# Nanobody substitutions at a nitroreductase domain interface

The starting design was a 122-residue nanobody that sat against loops and strands of its target, a nitroreductase domain-containing protein, with CDR3 supplying most of the interface. All structures here were computed rather than measured, and every statement about binding is a prediction drawn from a modeled interface.

Target sequence: METQKMILSRKAIREYNGQITDFQLHQILEAANASPVAMGQYDNYRLTVIQDPATLAKMSGIYEAPTVIVVSANDAGAPAEVSAGAIVHNMELAAEDQGLGANYNMGGLSSIPAGVIPAGFTPVFGLTVGQTTETFTPREVSLDRIKTNFVK

Starting binder sequence: EVQLVESGGGVVQPGGSLRLSCAASGFTFSKYWMYWYRQAAGIERELIASIRPSGRTKYVDSVKGRFTISRDNSENTMYLQMNSLRAEDTGLYYCARDVYDDFDIDFDEKYWGQGTLVTVSS

Here is the predicted structure of the unmutated complex.
């Protein structure tokens, strides 16, 4: 799928009907690792893949997703937030490219049970992922959603 | 503009029934998870039932078997059928929708109706 078409077609999926395969997960994690991070400092970040039903059942705000992928950082702040945004967005596009549903998620982070995130790291941003029957088609998007001024 | 308007509250005796309605406008109703919350005096709002776009439902334990959430997407209306009402069901009942659409990042935010009062008293 062409990049522009994918960007215009993406949408938040909040209802899932199955777990992703190990191959699909691998592709998503590969996209995460291809993402840019602040100052190239990849060791400042961790990915946590939560697929355990007992763990997921303790979380809120995740729309009963069968997989949640959390980006955490050891030095939280604006650089980590910018980095996590890039990582999560690449993971969402990789999921959609495989016909999966995904959604950016902040609402579930505060309900991650103790011991799930590696010591020394704090959750920054997340992605819910699962199977979907929804289709993705390009949408017309108004340039007025984010106002632009021009400087020549 | 998103609008949610509850109706159907009233005074009922224990063991009685009420049916609440939430009339929705200003959005594509069928796309959204919809929720009923209730608030007793002096307590935070509590989630009591949810319904997905697909129609699949979930309830808190205290209302399971007594309350039924449903939706009519052609009428843009959600319902809560409340049977076997108890004194502890007294409170202000709100319908809610998540704030977010296809382009938004999910935070735990909702649009709220103004609420409809249910009083269960003998």
């Amino acid at each position: 799928m062409e990049t522009q078409k994918m960007i215009l077609s993406r949408k938040a999926i909040r209802e899932y009907n199955g777990q992703i395969t190990d191959f699909q997960l691998h592709q998503i994690l590969e996209a995460a690792n291809a993402s840019p991070v602040a100052m190239g400092q990849y060791d400042n970040y961790r990915l946590t893949v939560i697929q355990d039903p007992a763990t997921l059942a303790k979380m809120s705000g995740i729309y009963e997703a069968p997989t949640v992928i959390v980006v955490s950082a050891n030095d939280a702040g604006a650089p980590a937030e910018v980095s996590a945004g890039a990582i999560v967005h690449n993971m969402e596009l990789a999921a959609e490219d495989q016909g999966l549903g995904a959604n950016y998620n902040m609402g579930g982070l505060s309900s991650i049970p103790a011991g799930v995130i590696p010591a020394g790291f704090t959750p920054v941003f997340g992605l819910t992922v699962g199977q979907t029957t929804e289709t993705f088609t390009p949408r017309e998007v108004s340039l007025d959603r984010i106002k632009t001024n021009f400087v020549k | 503009e998103v609008q949610l308007v509850e109706s159907g509250g009233g005074v009922v005796q224990p063991g009685g029934s009420l049916r609440l309605s939430c009339a929705a406008s200003g959005f594509t109703f069928s796309k959204y998870w919809m929720y009923w919350y209730r608030q007793a005096a002096g307590i935070e709002r509590e989630l009591i039932a949810s319904i997905r776009p697909s129609g699949r439902t979930k309830y808190v334990d205290s209302v399971k078997g007594r309350f039924t959430i449903s939706r009519d997407n052609s009428e843009n209306t959600m319902y809560l059928q409340m049977n076997s009402l108890r004194a502890e069901d007294t409170g202000l009942y709100y319908c809610a929708r998540d704030v977010y659409d296809d382009f938004d990042i999910d935070f735990d935010e909702k649009y709220w109706g103004q609420g409809t009062l249910v009083t269960v008293s003998s």

Residues are numbered sequentially along each chain, with no antibody numbering scheme. In CDR1, binder W33 rested against target Y63 and hydrogen-bonded to the backbone of target R14. In CDR2, binder R52, S54 and K58 engaged an acidic patch formed by target E15 and E64. In CDR3, binder Y100 and F103 lay against target R14 and R139, respectively, while binder I105 met target Y104 and F125, and binder D106 paired its backbone with that of target Y104, M106 and G107.

Each mutant was made from, and compared with, the best design so far, called the reference.

## 1. R52H and S54T

Per the model, R52H with S54T probably lowered affinity for the target. In the reference, binder R52 formed salt bridges with target E15 and E64, and binder S54 hydrogen-bonded to E15. The mutant could not be placed reliably, so its contacts are unknown. Histidine is shorter than arginine and mostly neutral, which may have made it a poorer partner for the glutamates.

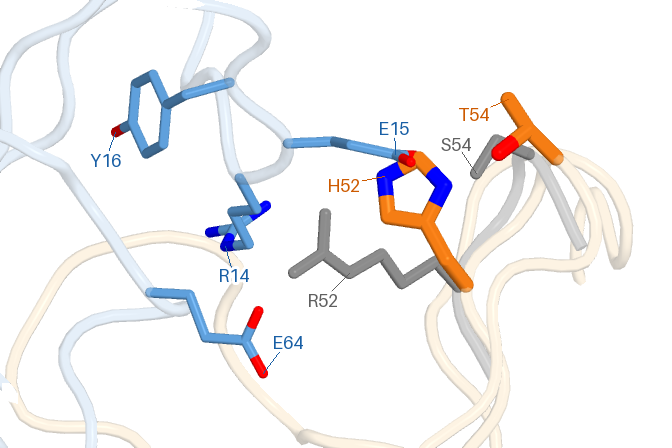
R52H and S54T, overlaid on the reference pose near target E15 and E64, with old side chains in gray, new ones in orange and target residues in blue. These views use one predicted model apiece and draw its polar contacts as dashes; a bond that most other predictions lack is treated as absent in the text.

## 2. F103W and F107I

The affinity of the F103W/F107I mutant was estimated to be lower than that of the reference. In CDR3, binder F103 had leaned on target R139, and binder F107 on target M106. Both substitutions kept hydrophobic character while changing shape, but with no dependable structure for the mutant, the cause remained unclear.

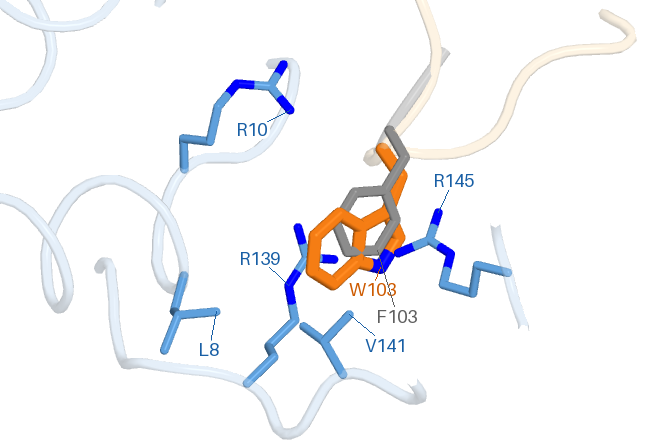
F103W beside target R10, R139 and R145.

## 3. Y35M and F103L

The Y35M/F103L mutant showed reduced predicted binding. Binder Y35 in CDR1 had only grazed target Y63, whereas binder F103 had lain against target R139. The new binding mode was uncertain. Leucine offers an arginine neither an aromatic face nor an opposite charge, though the loss could also have come from Y35M. The starting design remained the reference.

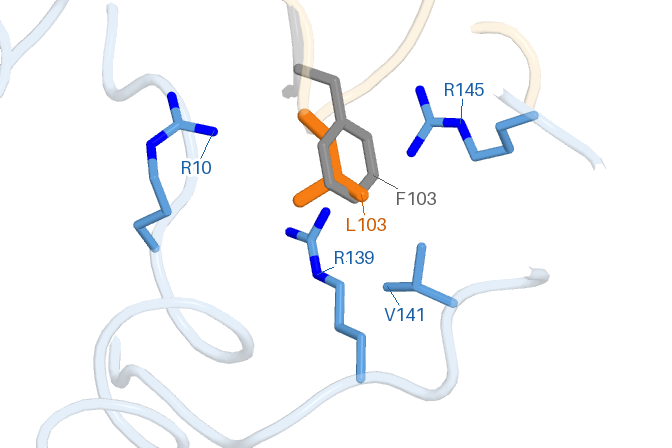
F103L with target R10, R139, V141 and R145.

## 4. Y100D and F103D

Introducing Y100D and F103D into the binder greatly increased its predicted affinity. Where binder Y100 had simply rested on target R14, D100 formed a salt bridge with it and a hydrogen bond to target N103. Binder D103 replaced the ring contact at target R139 with salt bridges to target R139 and R145.

Nearby, binder Y32 settled against target R14, and binder D102 gained hydrogen bonds to target R10 and A12. The salt bridges from binder R52 to target E15 and from binder K58 to target E64 were lost, as was the backbone bond from binder D101 to R14. Matching this arginine-rich surface with carboxylates probably outweighed those losses, although neither substitution was tested alone. Both were carried forward.

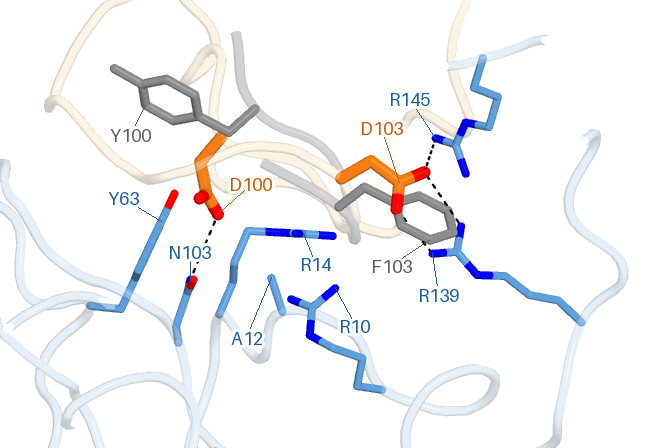
Y100D and F103D among target R14, N103, R139 and R145.

## 5. K31Q and D102Y

Taken together, K31Q and D102Y appeared to disfavor binding in the model. Binder D102 had formed a salt bridge with target R14 and a hydrogen bond to the backbone of target A12. Y102 gave these up and lay along target R10, K11 and R139. Binder Q31 lost the faint contact that K31 had made with R14, and binder S54 lost its hydrogen bonds to target E15. Removing a negative charge from this basic region was a plausible cause, and the mutant was dropped.

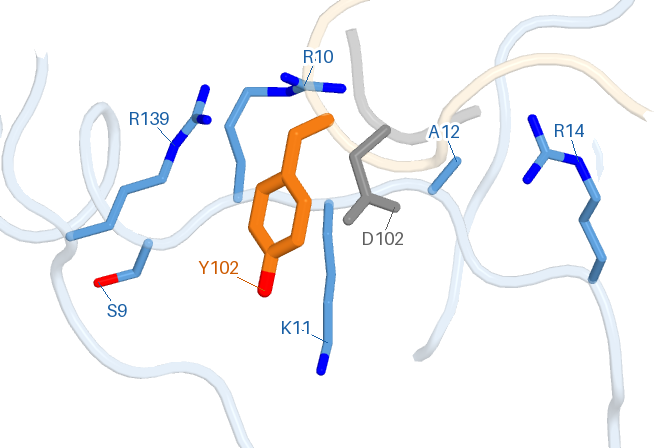
D102Y near target R10, K11, A12, R14 and R139.

## 6. D106W and F107M

According to the model, D106W with F107M probably boosted affinity. Binder D106 had hydrogen-bonded to target N105 and to the backbone of target M106 and G107, whereas W106 pressed against M106. At binder position 107, the contact moved from target M106 to N105. Binder Y32 and D100 also gained hydrogen bonds to target R14.

Nonpolar contact from the large indole ring may have helped offset the lost backbone pairing, but the share due to each substitution is unknown. This mutant became the reference.

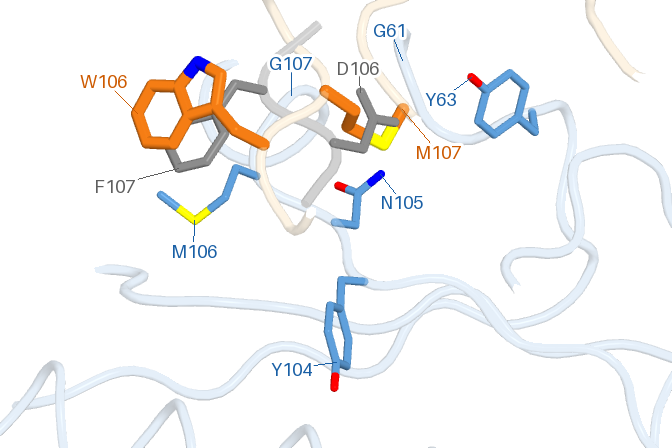
D106W and F107M alongside target N105, M106 and G107.

## 7. S54D and D102T

The S54D/D102T mutant's affinity was estimated to be far below that of the reference, and no reliable pose emerged. Binder S54 had hydrogen-bonded to target E15, so an aspartate there could have been repelled. Binder D102 had formed a salt bridge with target R14, which neutral threonine cannot do. Charge matching may therefore have suffered at both sites.

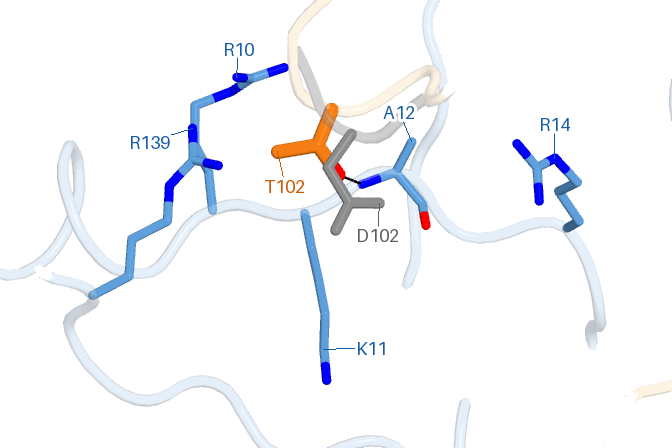
D102T with target R10, K11, A12 and R14.

## 8. D103L and M107F

The D103L/M107F mutant showed sharply reduced binding in the prediction. In the reference, binder D103 formed salt bridges with target R10, R139 and R145, and binder M107 touched target N105. The mutant's placement was too uncertain to interpret. Since phenylalanine had occupied position 107 in earlier references, withdrawing the carboxylate from the arginine cluster seemed the likelier explanation.

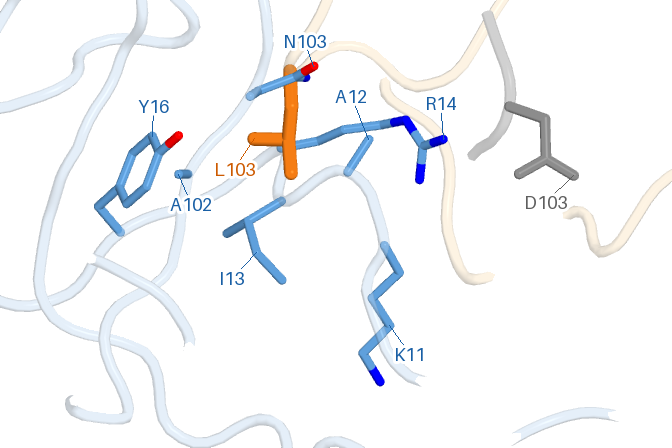
D103L, overlaid on the reference pose, with target K11, A12, R14 and N103.

## 9. R52K and M107Y

Introducing R52K and M107Y decreased the binder's computed affinity. Binder K52 preserved the salt bridge with target E64 and the contact with target E15. Binder Y107, however, lost methionine's contact with target N105 and only brushed target M106. Hydrogen bonds from binder Y32 and D100 to target R14 also disappeared. The contacts pointed more toward a poor fit of tyrosine than toward the conservative CDR2 change, and neither was kept.

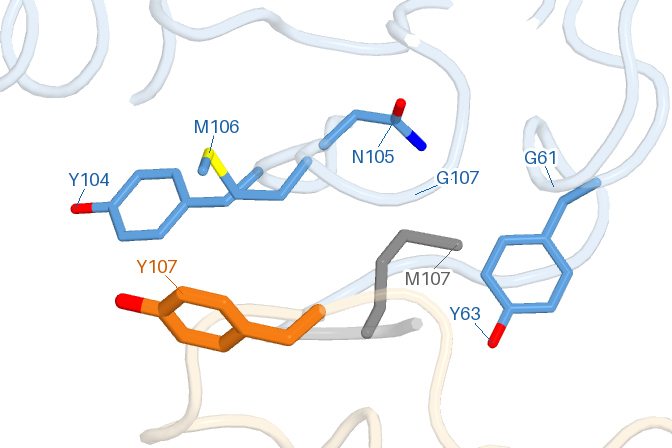
M107Y near target Y104, N105 and M106.

## 10. W106Y and D108G

As a pair, W106Y and D108G appeared to favor binding in the model. Binder W106 had rested on target M106. Y106 instead lay against target G61 and G107 and restored backbone hydrogen bonds with target Y104, M106 and G107. Binder G108 kept only a trace of the contact that D108 had made with target G107. Elsewhere, binder D100 lost its salt bridge with target R14, while the backbone of binder K31 gained a hydrogen bond to that arginine.

Glycines leave the target backbone exposed, allowing a ring to approach closely. The smaller ring, the added flexibility at binder position 108, or both may have let CDR3 combine ring contact with backbone pairing. Both substitutions were carried forward.

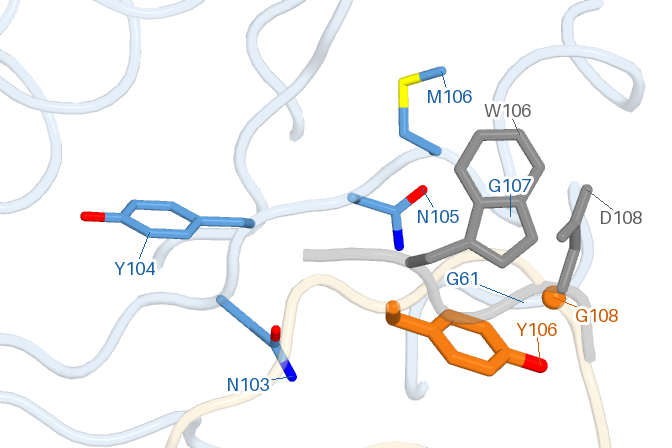
W106Y and D108G with target G61, Y104, M106 and G107.

## 11. D100Y and Y106D

Per the model, D100Y with Y106D probably lowered affinity by a wide margin. Both restored starting residues. Binder Y100 lay against target R14 and Y63 but lacked the hydrogen bonds that D100 had made to target R14, Y63 and N103. Binder D106 kept the backbone pairing and engaged Y63, yet lost the ring contact with target G61 and G107. The salt bridge from binder D102 to R14 also broke. Backbone pairing alone was apparently not enough to maintain the interface's quality.

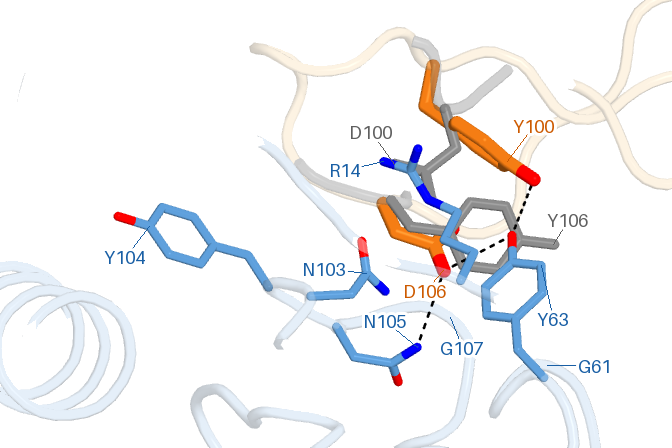
D100Y and Y106D among target R14, G61, Y63, N103 and G107.

## 12. Y32F and S54R

The affinity of the Y32F/S54R mutant was estimated to fall below that of the reference. Binder F32 stayed against target R14, as tyrosine had. Binder R54 touched target E15 but formed no salt bridge, and serine's hydrogen bonds were gone. Binder D100 also lost hydrogen bonds to target R14 and N103. This suggested that a small, well-placed hydroxyl served E15 better than a long side chain of opposite charge.

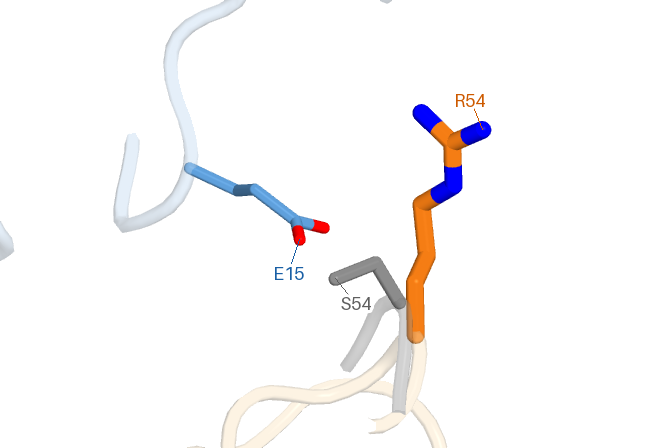
S54R beside target E15.

## 13. Y32I and D100I

The Y32I/D100I mutant showed weaker predicted binding. Binder I32 scarcely reached target R14, against which the aromatic ring had rested. Binder I100 retained the backbone hydrogen bond to R14 and touched target A12, but its hydrocarbon side chain could not reproduce aspartate's bonds to target Y63 and N103. As with D100Y, the loss of these polar contacts may have contributed.

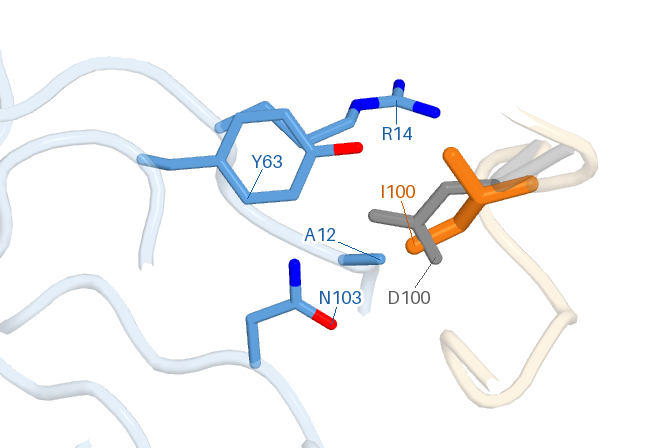
D100I with target A12, R14, Y63 and N103.

## 14. D98W and Y106F

Introducing D98W and Y106F greatly decreased modeled affinity and left no trustworthy pose. Binder D98 had hydrogen-bonded to target Y63, and binder Y106 had covered target G61 and G107. Fitting a bulky tryptophan in place of a small aspartate seemed the more disruptive change, but a role for the missing tyrosine hydroxyl could not be excluded.

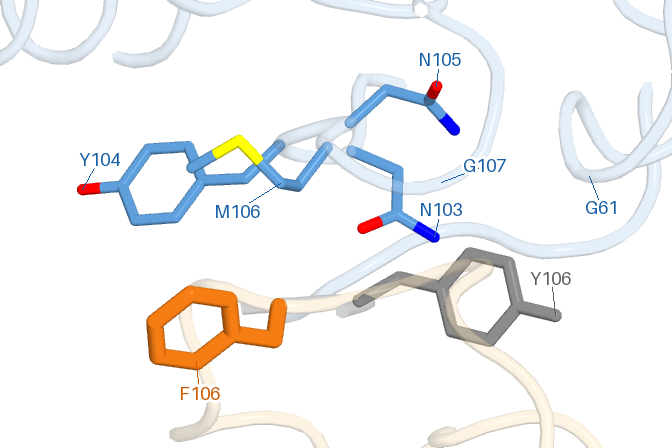
Y106F near target G61, Y104, M106 and G107.

## 15. W33H and I105M

In combination, W33H and I105M appeared to disfavor binding strongly in the model. Binder H33 kept the hydrogen bond to the backbone of target R14 and the contact with target Y63, but no longer reached target E64. Binder M105 met target Y104 and F125, as isoleucine had. Backbone hydrogen bonds from binder S54 to target E15 and from binder Y106 to target Y104 were lost. These modest changes did not fully explain so large a drop.

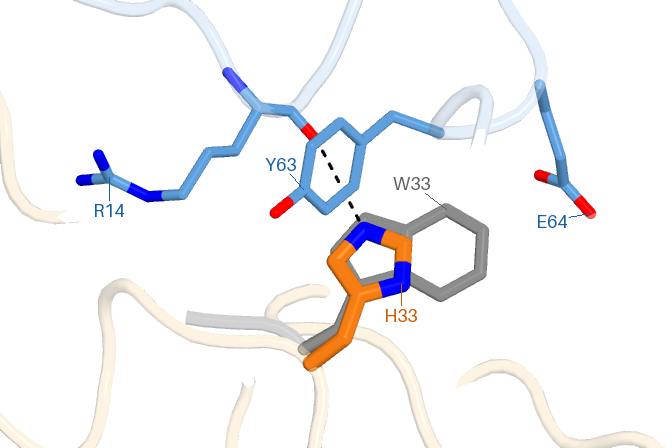
W33H with target R14, Y63 and E64.

## 16. Y32N and I105H

The model indicated that Y32N with I105H probably lowered affinity substantially. Binder Y32 had rested on target R14, and binder I105 against the rings of target Y104 and F125. The mutant's contacts could not be established. Asparagine lacks tyrosine's broad face, and polar histidine may have suited the hydrophobic patch poorly.

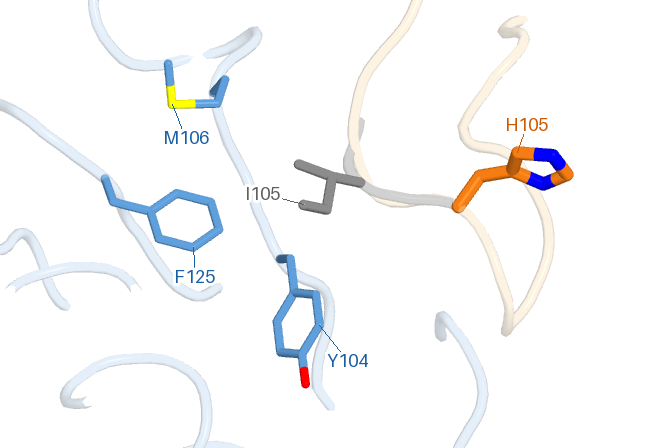
I105H, overlaid on the reference pose, near target Y104, M106 and F125.

## 17. P53L and I105R

The P53L/I105R mutant's affinity was estimated to be much lower than that of the reference, and its position on the target was unresolved. Binder P53 had made only marginal contact with target E15, though proline may have helped shape CDR2. Arginine at binder position 105 would have brought a charge to target Y104 and F125, where burying it was probably costly. The reference stayed unchanged.

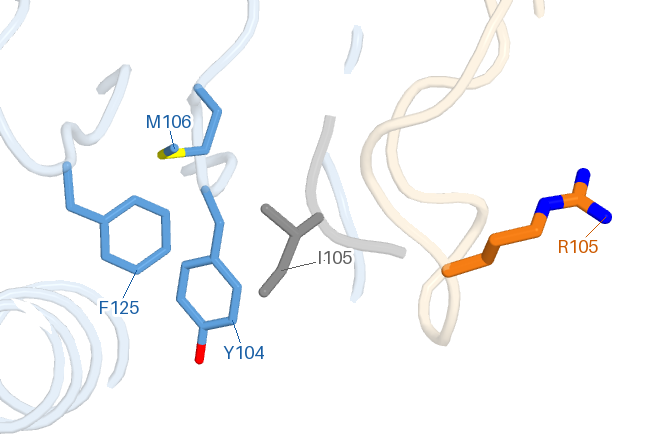
I105R, overlaid on the reference pose, with target Y104, M106 and F125.

## The final design and what the target favors

The best design was mutant 10, which carried Y100D, F103D, D106Y, F107M and D108G relative to the start, all in CDR3. It was predicted to bind far better than the starting design, and its interface was modeled with confidence.

Final binder sequence: EVQLVESGGGVVQPGGSLRLSCAASGFTFSKYWMYWYRQAAGIERELIASIRPSGRTKYVDSVKGRFTISRDNSENTMYLQMNSLRAEDTGLYYCARDVDDDDDIYMGEKYWGQGTLVTVSS

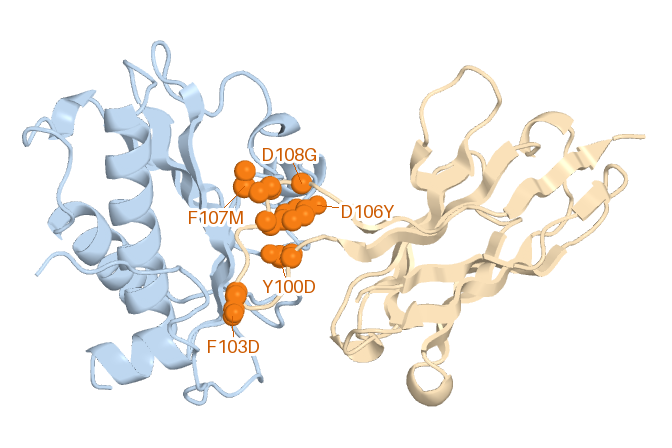
The final complex, with the target in pale blue, the binder in pale orange and side chains that differ from the start as orange spheres.

Because substitutions came in pairs, preferences at single positions are inferences. The predictions favored an acidic stretch in CDR3, with binder D98 and D100 hydrogen-bonding to target Y63, binder D102 paired with target R14, and binder D103 with target R139 and R145. Further along, they favored a branched hydrophobic binder I105 against target Y104 and F125, and binder Y106 over target G61 and G107 with its backbone paired to the target, followed by flexible M107 and G108.

Outside CDR3, they favored keeping aromatic binder Y32 and W33 around target R14 and Y63, a small hydroxyl at binder S54 for target E15, and basic binder R52, R56 and K58 around target E64. On these predictions, the changes to avoid in the binder are uncharged replacements for the aspartates at 98, 100, 102 and 103, polar or charged residues at 105, charged residues at 54, and loss of aromatic bulk at 32 and 33.